# Substitutions in a nanobody against yeast YOR238W

The target was YOR238W, an uncharacterized protein from Saccharomyces cerevisiae: MDEKVELILVPCHSIWKSSSHPSDNSVNLGQLPEYWHLAPFQYEGNDHLAFIKHGLTAIKLLLQRFDTATVIFSGSQTKKEAGAISEAQSYYFLFEKLIRYVMSNDNIDVPNFDNELRLLLKEVKNLLSSQNVNVDELFYGGSITTEEFSLDSFDNLIYSIYRFEEVNKKFPQKITIIGFAFKMPRFISCHAKAIDYPQSNITYIGIDPKPANYNQTQLSKYYDDLVQMEDKNALSLFSSDWYATKDRLLTKKRSRNPFNRTAPYAQNIFCKENGKRIEGIEDDEEYFETKIKCKMPWSSPRQ

The starting binder was a nanobody (VHH): QLQLVESGGGLVQAGGSLRLSCTASGSDYAMGWFRQGPGKEREFVAYISNSGDRTYYADSVKGRFTISRDNAKNTLYLQMNSLKSEDTAVYYCAANQNYSKQVLHVWGKGTRVTVSS

Computed backbone of the complex, before any changes:
Amino acid sequence: MDEKVELILVPCHSIWKSSSHPSDNSVNLGQLPEYWHLAPFQYEGNDHLAFIKHGLTAIKLLLQRFDTATVIFSGSQTKKEAGAISEAQSYYFLFEKLIRYVMSNDNIDVPNFDNELRLLLKEVKNLLSSQNVNVDELFYGGSITTEEFSLDSFDNLIYSIYRFEEVNKKFPQKITIIGFAFKMPRFISCHAKAIDYPQSNITYIGIDPKPANYNQTQLSKYYDDLVQMEDKNALSLFSSDWYATKDRLLTKKRSRNPFNRTAPYAQNIFCKENGKRIEGIEDDEEYFETKIKCKMPWSSPRQ
Amino acid sequence: QLQLVESGGGLVQAGGSLRLSCTASGSDYAMGWFRQGPGKEREFVAYISNSGDRTYYADSVKGRFTISRDNAKNTLYLQMNSLKSEDTAVYYCAANQNYSKQVLHVWGKGTRVTVSS
Repeated sequence: MDEKVELILVPCHSIWKSSSHPSDNSVNLGQLPEYWHLAPFQYEGNDHLAFIKHGLTAIKLLLQRFDTATVIFSGSQTKKEAGAISEAQSYYFLFEKLIRYVMSNDNIDVPNFDNELRLLLKEVKNLLSSQNVNVDELFYGGSITTEEFSLDSFDNLIYSIYRFEEVNKKFPQKITIIGFAFKMPRFISCHAKAIDYPQSNITYIGIDPKPANYNQTQLSKYYDDLVQMEDKNALSLFSSDWYATKDRLLTKKRSRNPFNRTAPYAQNIFCKENGKRIEGIEDDEEYFETKIKCKMPWSSPRQ
Repeated sequence: QLQLVESGGGLVQAGGSLRLSCTASGSDYAMGWFRQGPGKEREFVAYISNSGDRTYYADSVKGRFTISRDNAKNTLYLQMNSLKSEDTAVYYCAANQNYSKQVLHVWGKGTRVTVSS
């Protein structure tokens, strides 16, 4: 039996509105910002197009590594106005719809997709066709699934590792994360290190948002601000709160759980037996040295 | 803990102008305006970056509305000119702390703008 060894992780960033339809007979494939529950800043970057690029890149990699990889979309029910649908489930529905669309249509020029996204969609269509892919097997055969309890980027990583084990009965030997390029340092330099995941076994593929119609000066300032805000409000916080158990990160995590979801991964070392998360770790380095280092199923042996 | 208080709404004739304000209890937030017309979903109007040097507008208001901020006063503004009947809506100030999906999304209570023909 071929065994799944690679987790392809897509951290989700919004909820697609499957019921939104324009009056002009076009098909909702996520191409317009109003098809998503977006925060104000996500309109500037056309972030919704980046979400689609992330998922299509994951599917492209899966098609190239079908026997050994599992794609996991990761994100919880984080938007009260969207109802009891998770980010991850909405991505799953969208990408199934999109893949069936490209298999059913010769012309796949989707209005409002940018040039990069159009090329990526053509690449995915070509792989689907040349490999004679059964779309039902792709989506319902266990190669693509969801993790629906994550409330922050630390959860995206650790819960998806446990979800992978839940589905495949083993922990991933290799992880590929597909997300925003500006977020790479928090995943690689903070989260992966904090759980003792071997650096040689984790890869990050970054695709940033892309504002329309900006000149070079505006683009440079936009990306500089993304990096500065990431450093100030995520990277620096996780650098001093590795497991998101302290006031600022914990409060943000709690505020993203309007439907009171409790993760089913009780064997997760960052959850107590009663399903409650570990909170208030005072000395993260000591906690790592005594509880984590060389003690995780995925840890490398200590030299 | 973050509070947003909108003001400046009212009744105005088509072709007229209004200036909306939103006072925030802090700084370091990217901010924007949304609106909800009768029987419609809430829609995006305008966004301004934390530093105030980048703005973005919905096509329906571009050229007529101007978003600005005064970070010393923690106040967001929306100057609405050449108002049309379709601009009738409840206008909401919104803030997100940073560009992270973990950020608390905060809304004001809204201020009503009615544009009469």

Residues are numbered sequentially along each chain, without an antibody numbering scheme.

The site was largely helical. Target Pro40, Phe41 and Tyr43 formed a patch covered by binder Phe34, Phe44, Tyr47 and Tyr56. Around it lay salt bridges, including those from binder Arg54 to target Glu44 and Asp225, while the binder's CDR3 loop reached from target Phe41 toward Met229 and Arg256.

All structures and all gains or losses in binding were computed, and none was checked by experiment. Each trial was compared with the working design, the best variant up to that point.

## Trial 1: D28Y

Binder Asp28 formed a salt bridge with target Lys232. With tyrosine there, the prediction was about level, and the substitution was not kept. Tyr28 could not be placed reliably, so the model did not show what, if anything, made up for the missing charge.

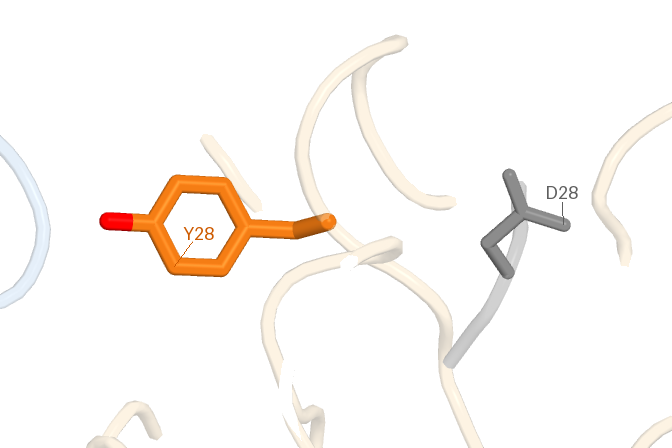
D28Y, with the old binder laid onto the new pose, the old side chain gray and the new orange; target residues, otherwise blue, are too distant to appear. In every panel, a dashed line is a polar contact in that particular model; only those that persist from model to model count as bonds in the text.

## Trial 2: K101D

Binder Lys101 paired with target Glu87, hydrogen-bonded to Asn156 and the Cys12 backbone, and lay against Arg256. Reversing its charge was computed to be strongly favorable, and K101D entered the working design.

Asp101 formed salt bridges with target Arg186 and Arg256, and neighboring binder Ser100 gained contacts with target Phe182 and Glu230. A short acidic side chain probably suited these arginines much better than another positive charge did.

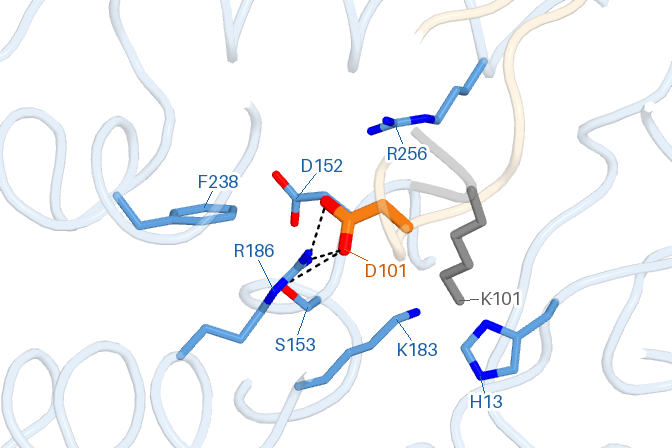
K101D among target residues including Ser153, Lys183, Arg186 and Arg256.

## Trial 3: N96G

Binder Asn96 rested against target Phe41. Replacing it with glycine left the modelled interface about as good as before, and asparagine stayed. Gly96 only grazed target Pro40, while binder Ala30 reached target Phe41 and binder Ser100 lost its recent contacts. The gains and losses may have cancelled.

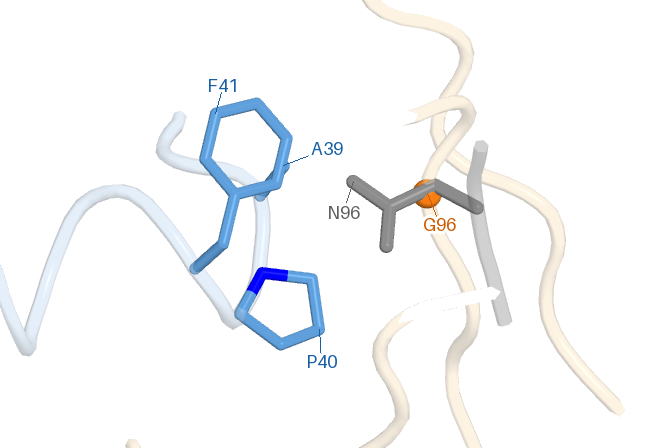
N96G beside target Ala39, Pro40 and Phe41.

## Trial 4: D28Q

Binder Asp28, still paired with target Lys232, became a neutral glutamine. The variant came out far behind in the prediction and was dropped.

Gln28 found no lasting partner, and the binder shifted, bringing its Tyr29 against target Met229, Lys232 and Asn233. The lost salt bridge may have contributed, but it could not be the whole explanation, since tyrosine had removed the same charge without an evident cost.

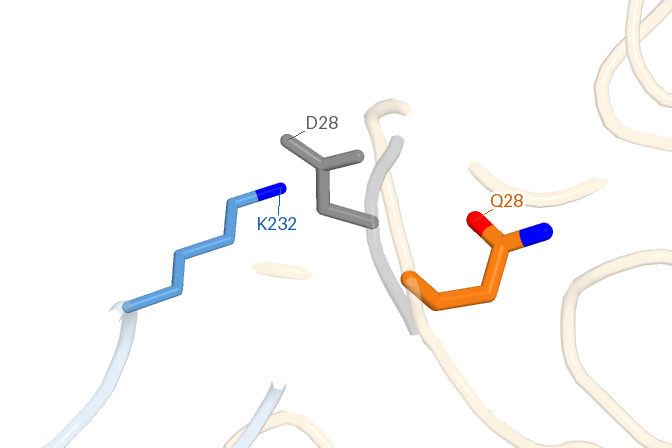
D28Q with target Lys232.

## Trial 5: N96A

Binder Asn96, in contact with target Phe41, was shortened to alanine. The modelled interface improved, and N96A was carried forward.

Ala96 still touched target Phe41. Binder Gln97 gained contact with target Asn233, and binder Tyr99 replaced Ser100 against target Phe182. A methyl group plausibly offered the Phe41 ring the nonpolar contact that glycine lacked, without asparagine's polar amide.

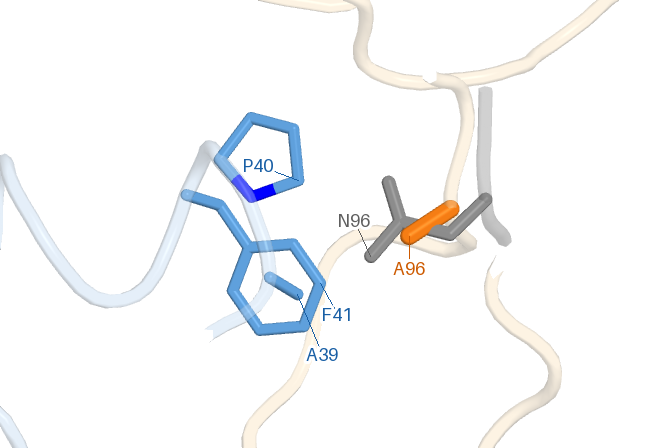
N96A beside target Ala39, Pro40 and Phe41.

## Trial 6: H105S

Binder His105 lay against target Ala39 and hydrogen-bonded to its backbone and to target Lys79. Serine was computed to be roughly neutral and was not adopted. Ser105 merely brushed target Ala39 and Pro40, suggesting that the histidine's bonds were dispensable or were offset by new contacts from binder Tyr99 and Ser100.

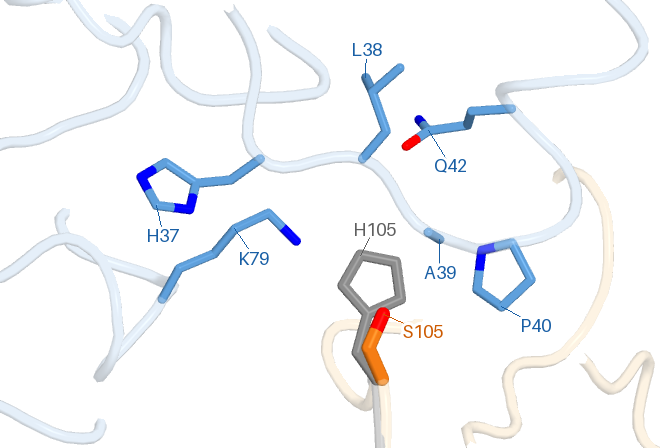
H105S near target residues including Ala39, Pro40 and Lys79.

## Trial 7: G32V+Q97E

Binder Gly32 lightly touched target Pro40, while binder Gln97 contacted target Asn233 and hydrogen-bonded to Lys252. Changing them to valine and glutamate was computed to be unfavorable, and neither was kept.

Val32 pressed against target Pro40, but the binder moved, and its Phe34 lost target Pro40 and Tyr43. Glu97 made only glancing contact with target Phe41. Valine may have crowded the aromatic patch, although neither substitution was tried alone.

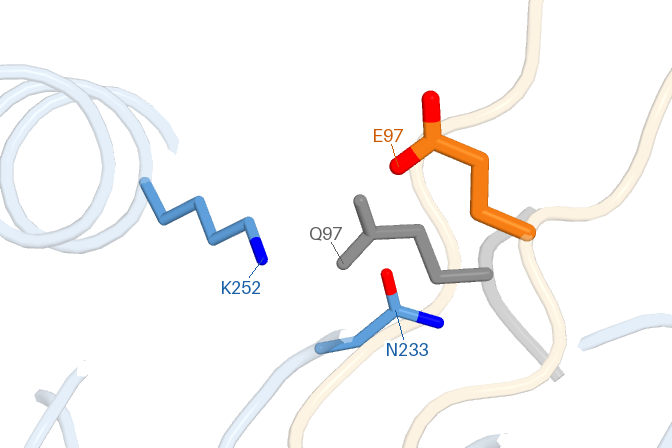
Q97E with target Asn233 and Lys252.

## Trial 8: N98P+H105D

Binder Asn98, against target Phe41 and Met229, became proline, and binder His105, bonded to target Ala39 and Lys79, became aspartate. The pair came out ahead in the prediction, and both joined the working design.

Pro98 retained the packing and added a backbone hydrogen bond to target Asn233. Asp105 gave up the histidine's contacts and sat near the like charge of target Glu81. Proline may have stiffened the loop in a useful shape, but the gain could not be assigned to either substitution.

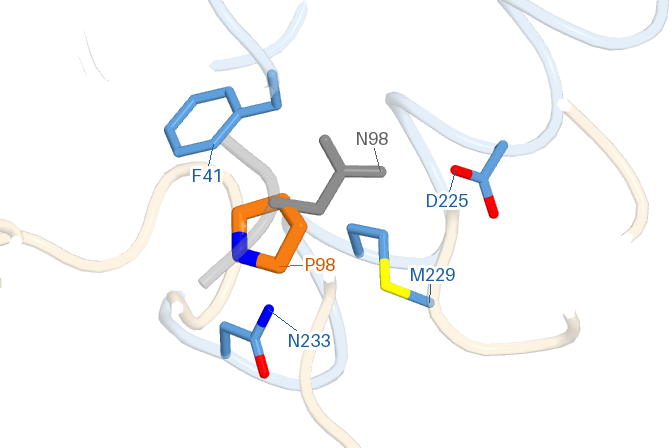
N98P with target Phe41, Asp225, Met229 and Asn233.

## Trial 9: Q102D

Binder Gln102 leaned on target Lys252. Aspartate made little difference to the prediction, so glutamine remained. Asp102 preserved that contact and added a salt bridge to target Arg256, whose benefit may have been offset by the cost of stripping water from the charges.

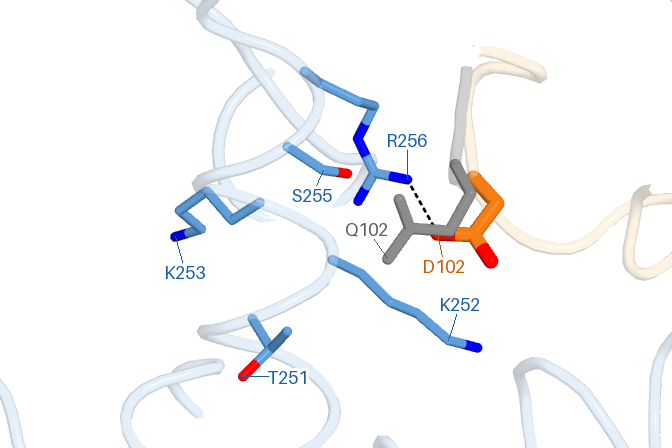
Q102D alongside target residues including Lys252, Ser255 and Arg256.

## Trial 10: Y99V

Binder Tyr99 touched target Phe41, Phe182 and Leu226 and hydrogen-bonded to Asp47 and Tyr222, while its backbone bonded to target Arg186. Valine came out about even in the prediction and was not retained.

Val99 kept the backbone bond and settled against target Phe182, Met229 and Glu230. The tyrosine's ring and hydroxyl were apparently replaceable.

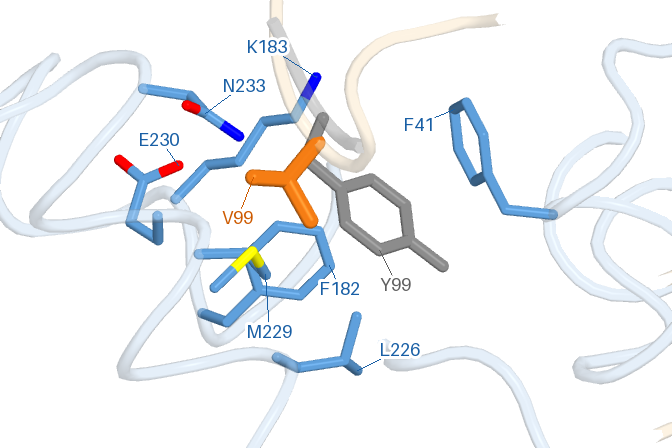
Y99V among target residues including Phe41, Phe182, Met229 and Glu230.

## Trial 11: Y99A

Binder Tyr99, with the same packing and hydrogen bonds, was cut back to alanine. This was computed to be favorable, and Y99A became part of the working design.

Like valine, Ala99 contacted target Phe182, Met229 and Glu230 and kept the backbone bond to Arg186. In both variants, binder Asp101 also settled against target Ser153. The contacts therefore did not explain alanine's advantage, though the smaller side chain may have fitted with less strain.

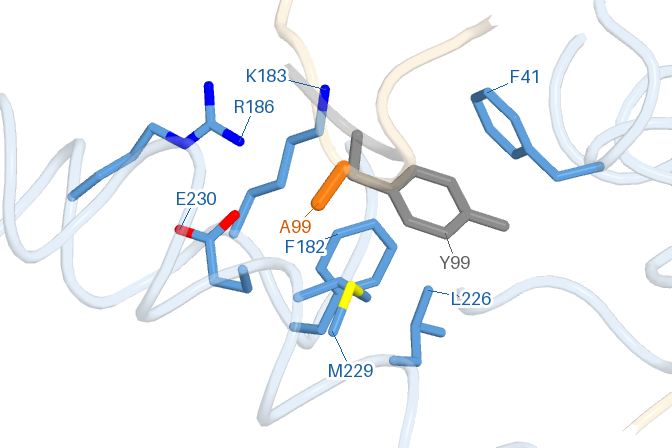
Y99A among target residues including Phe182, Arg186, Met229 and Glu230.

## Trial 12: D28L+D101Q

Binder Asp28 paired with target Lys232, and binder Asp101 paired with target Arg186 and hydrogen-bonded to Ser153. With leucine and glutamine in their places, the modelled interface deteriorated sharply, and both aspartates stayed.

The binder shifted, leaving Leu28 without a stable contact and Gln101 just within reach of target Asp247 and Thr251. A cost for removing the charge at 101 would agree with trial 2, but position 28 had also been sensitive, and the effects could not be separated.

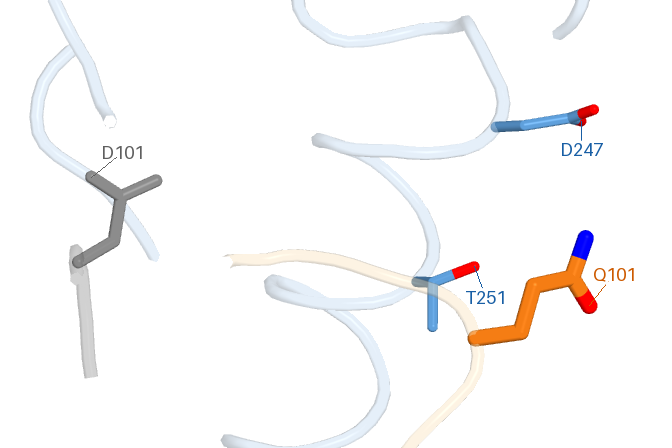
D101Q with target Asp247 and Thr251, the old binder laid onto the new pose.

## Trial 13: D105Q

Binder Asp105 by now formed a salt bridge with target Lys79, while still close to Glu81. Glutamine left the prediction essentially unchanged and was not taken up. Gln105 rested on target Ala39 instead, perhaps shedding an attraction and a repulsion of similar weight.

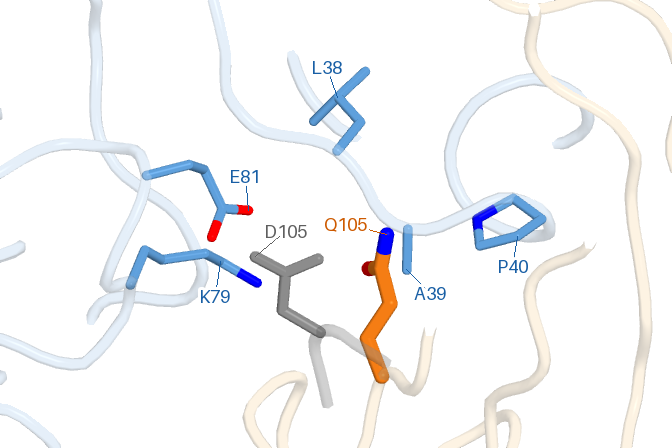
D105Q near target residues including Ala39, Lys79 and Glu81.

## Trial 14: Q97W

Binder Gln97 hydrogen-bonded to target Lys252. Tryptophan came out behind in the prediction and was set aside.

Trp97 lay against target Asn233 and Lys252 without that bond, and binder Asp105 lost its salt bridge to target Lys79. Added bulk seemed a poor exchange for the polar contact, which had also disappeared in G32V+Q97E.

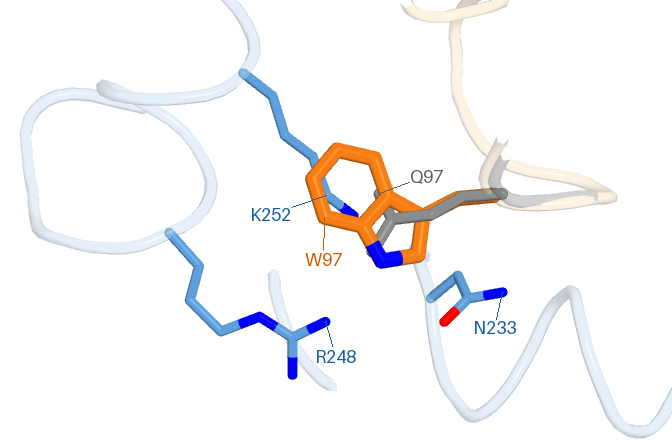
Q97W with target Asn233, Arg248 and Lys252.

## The resulting design: N96A+N98P+Y99A+K101D+H105D

The best design was that of trial 11, which came out far ahead of the start in the prediction and had a confidently modelled interface.

Its sequence was: QLQLVESGGGLVQAGGSLRLSCTASGSDYAMGWFRQGPGKEREFVAYISNSGDRTYYADSVKGRFTISRDNAKNTLYLQMNSLKSEDTAVYYCAAAQPASDQVLDVWGKGTRVTVSS

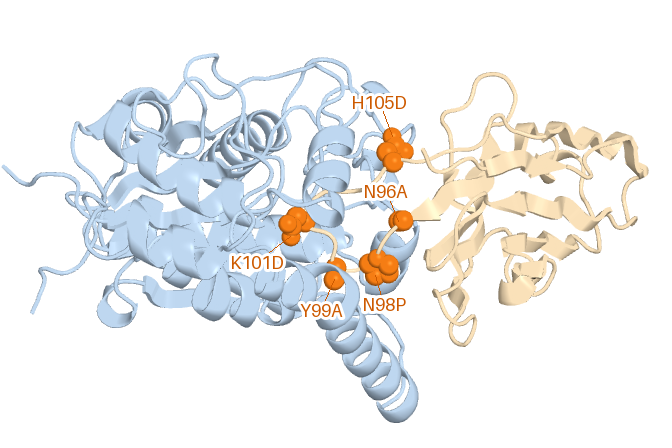
The final complex, with the target pale blue, the binder pale orange and the side chains that differ from the start as orange spheres.

## What this target wants from a binder

The predictions favored an aromatic face, binder Phe34, Phe44, Tyr47 and Tyr56, over target Pro40, Phe41 and Tyr43, with binder Arg54 bridging target Glu44 and Asp225. These positions were never varied, so their importance was inferred from contacts alone.

The clearest predicted preference was for aspartate at binder position 101, facing target Arg186 and Ser153. Alanine was favored at binder positions 96 and 99, against target Phe41 and Phe182 respectively. Binder Pro98 and Asp105 were favored as a pair, although position 105 tolerated other polar residues.

The predictions also favored keeping binder Asp28 near target Lys232 and binder Gln97 near target Lys252. They argued against lysine at binder position 101, glutamine at 28, tryptophan at 97, and the combinations G32V+Q97E and D28L+D101Q. Overall, the models rewarded a compact CDR3 with a well-placed negative charge, while extra bulk or another salt bridge did not reliably help.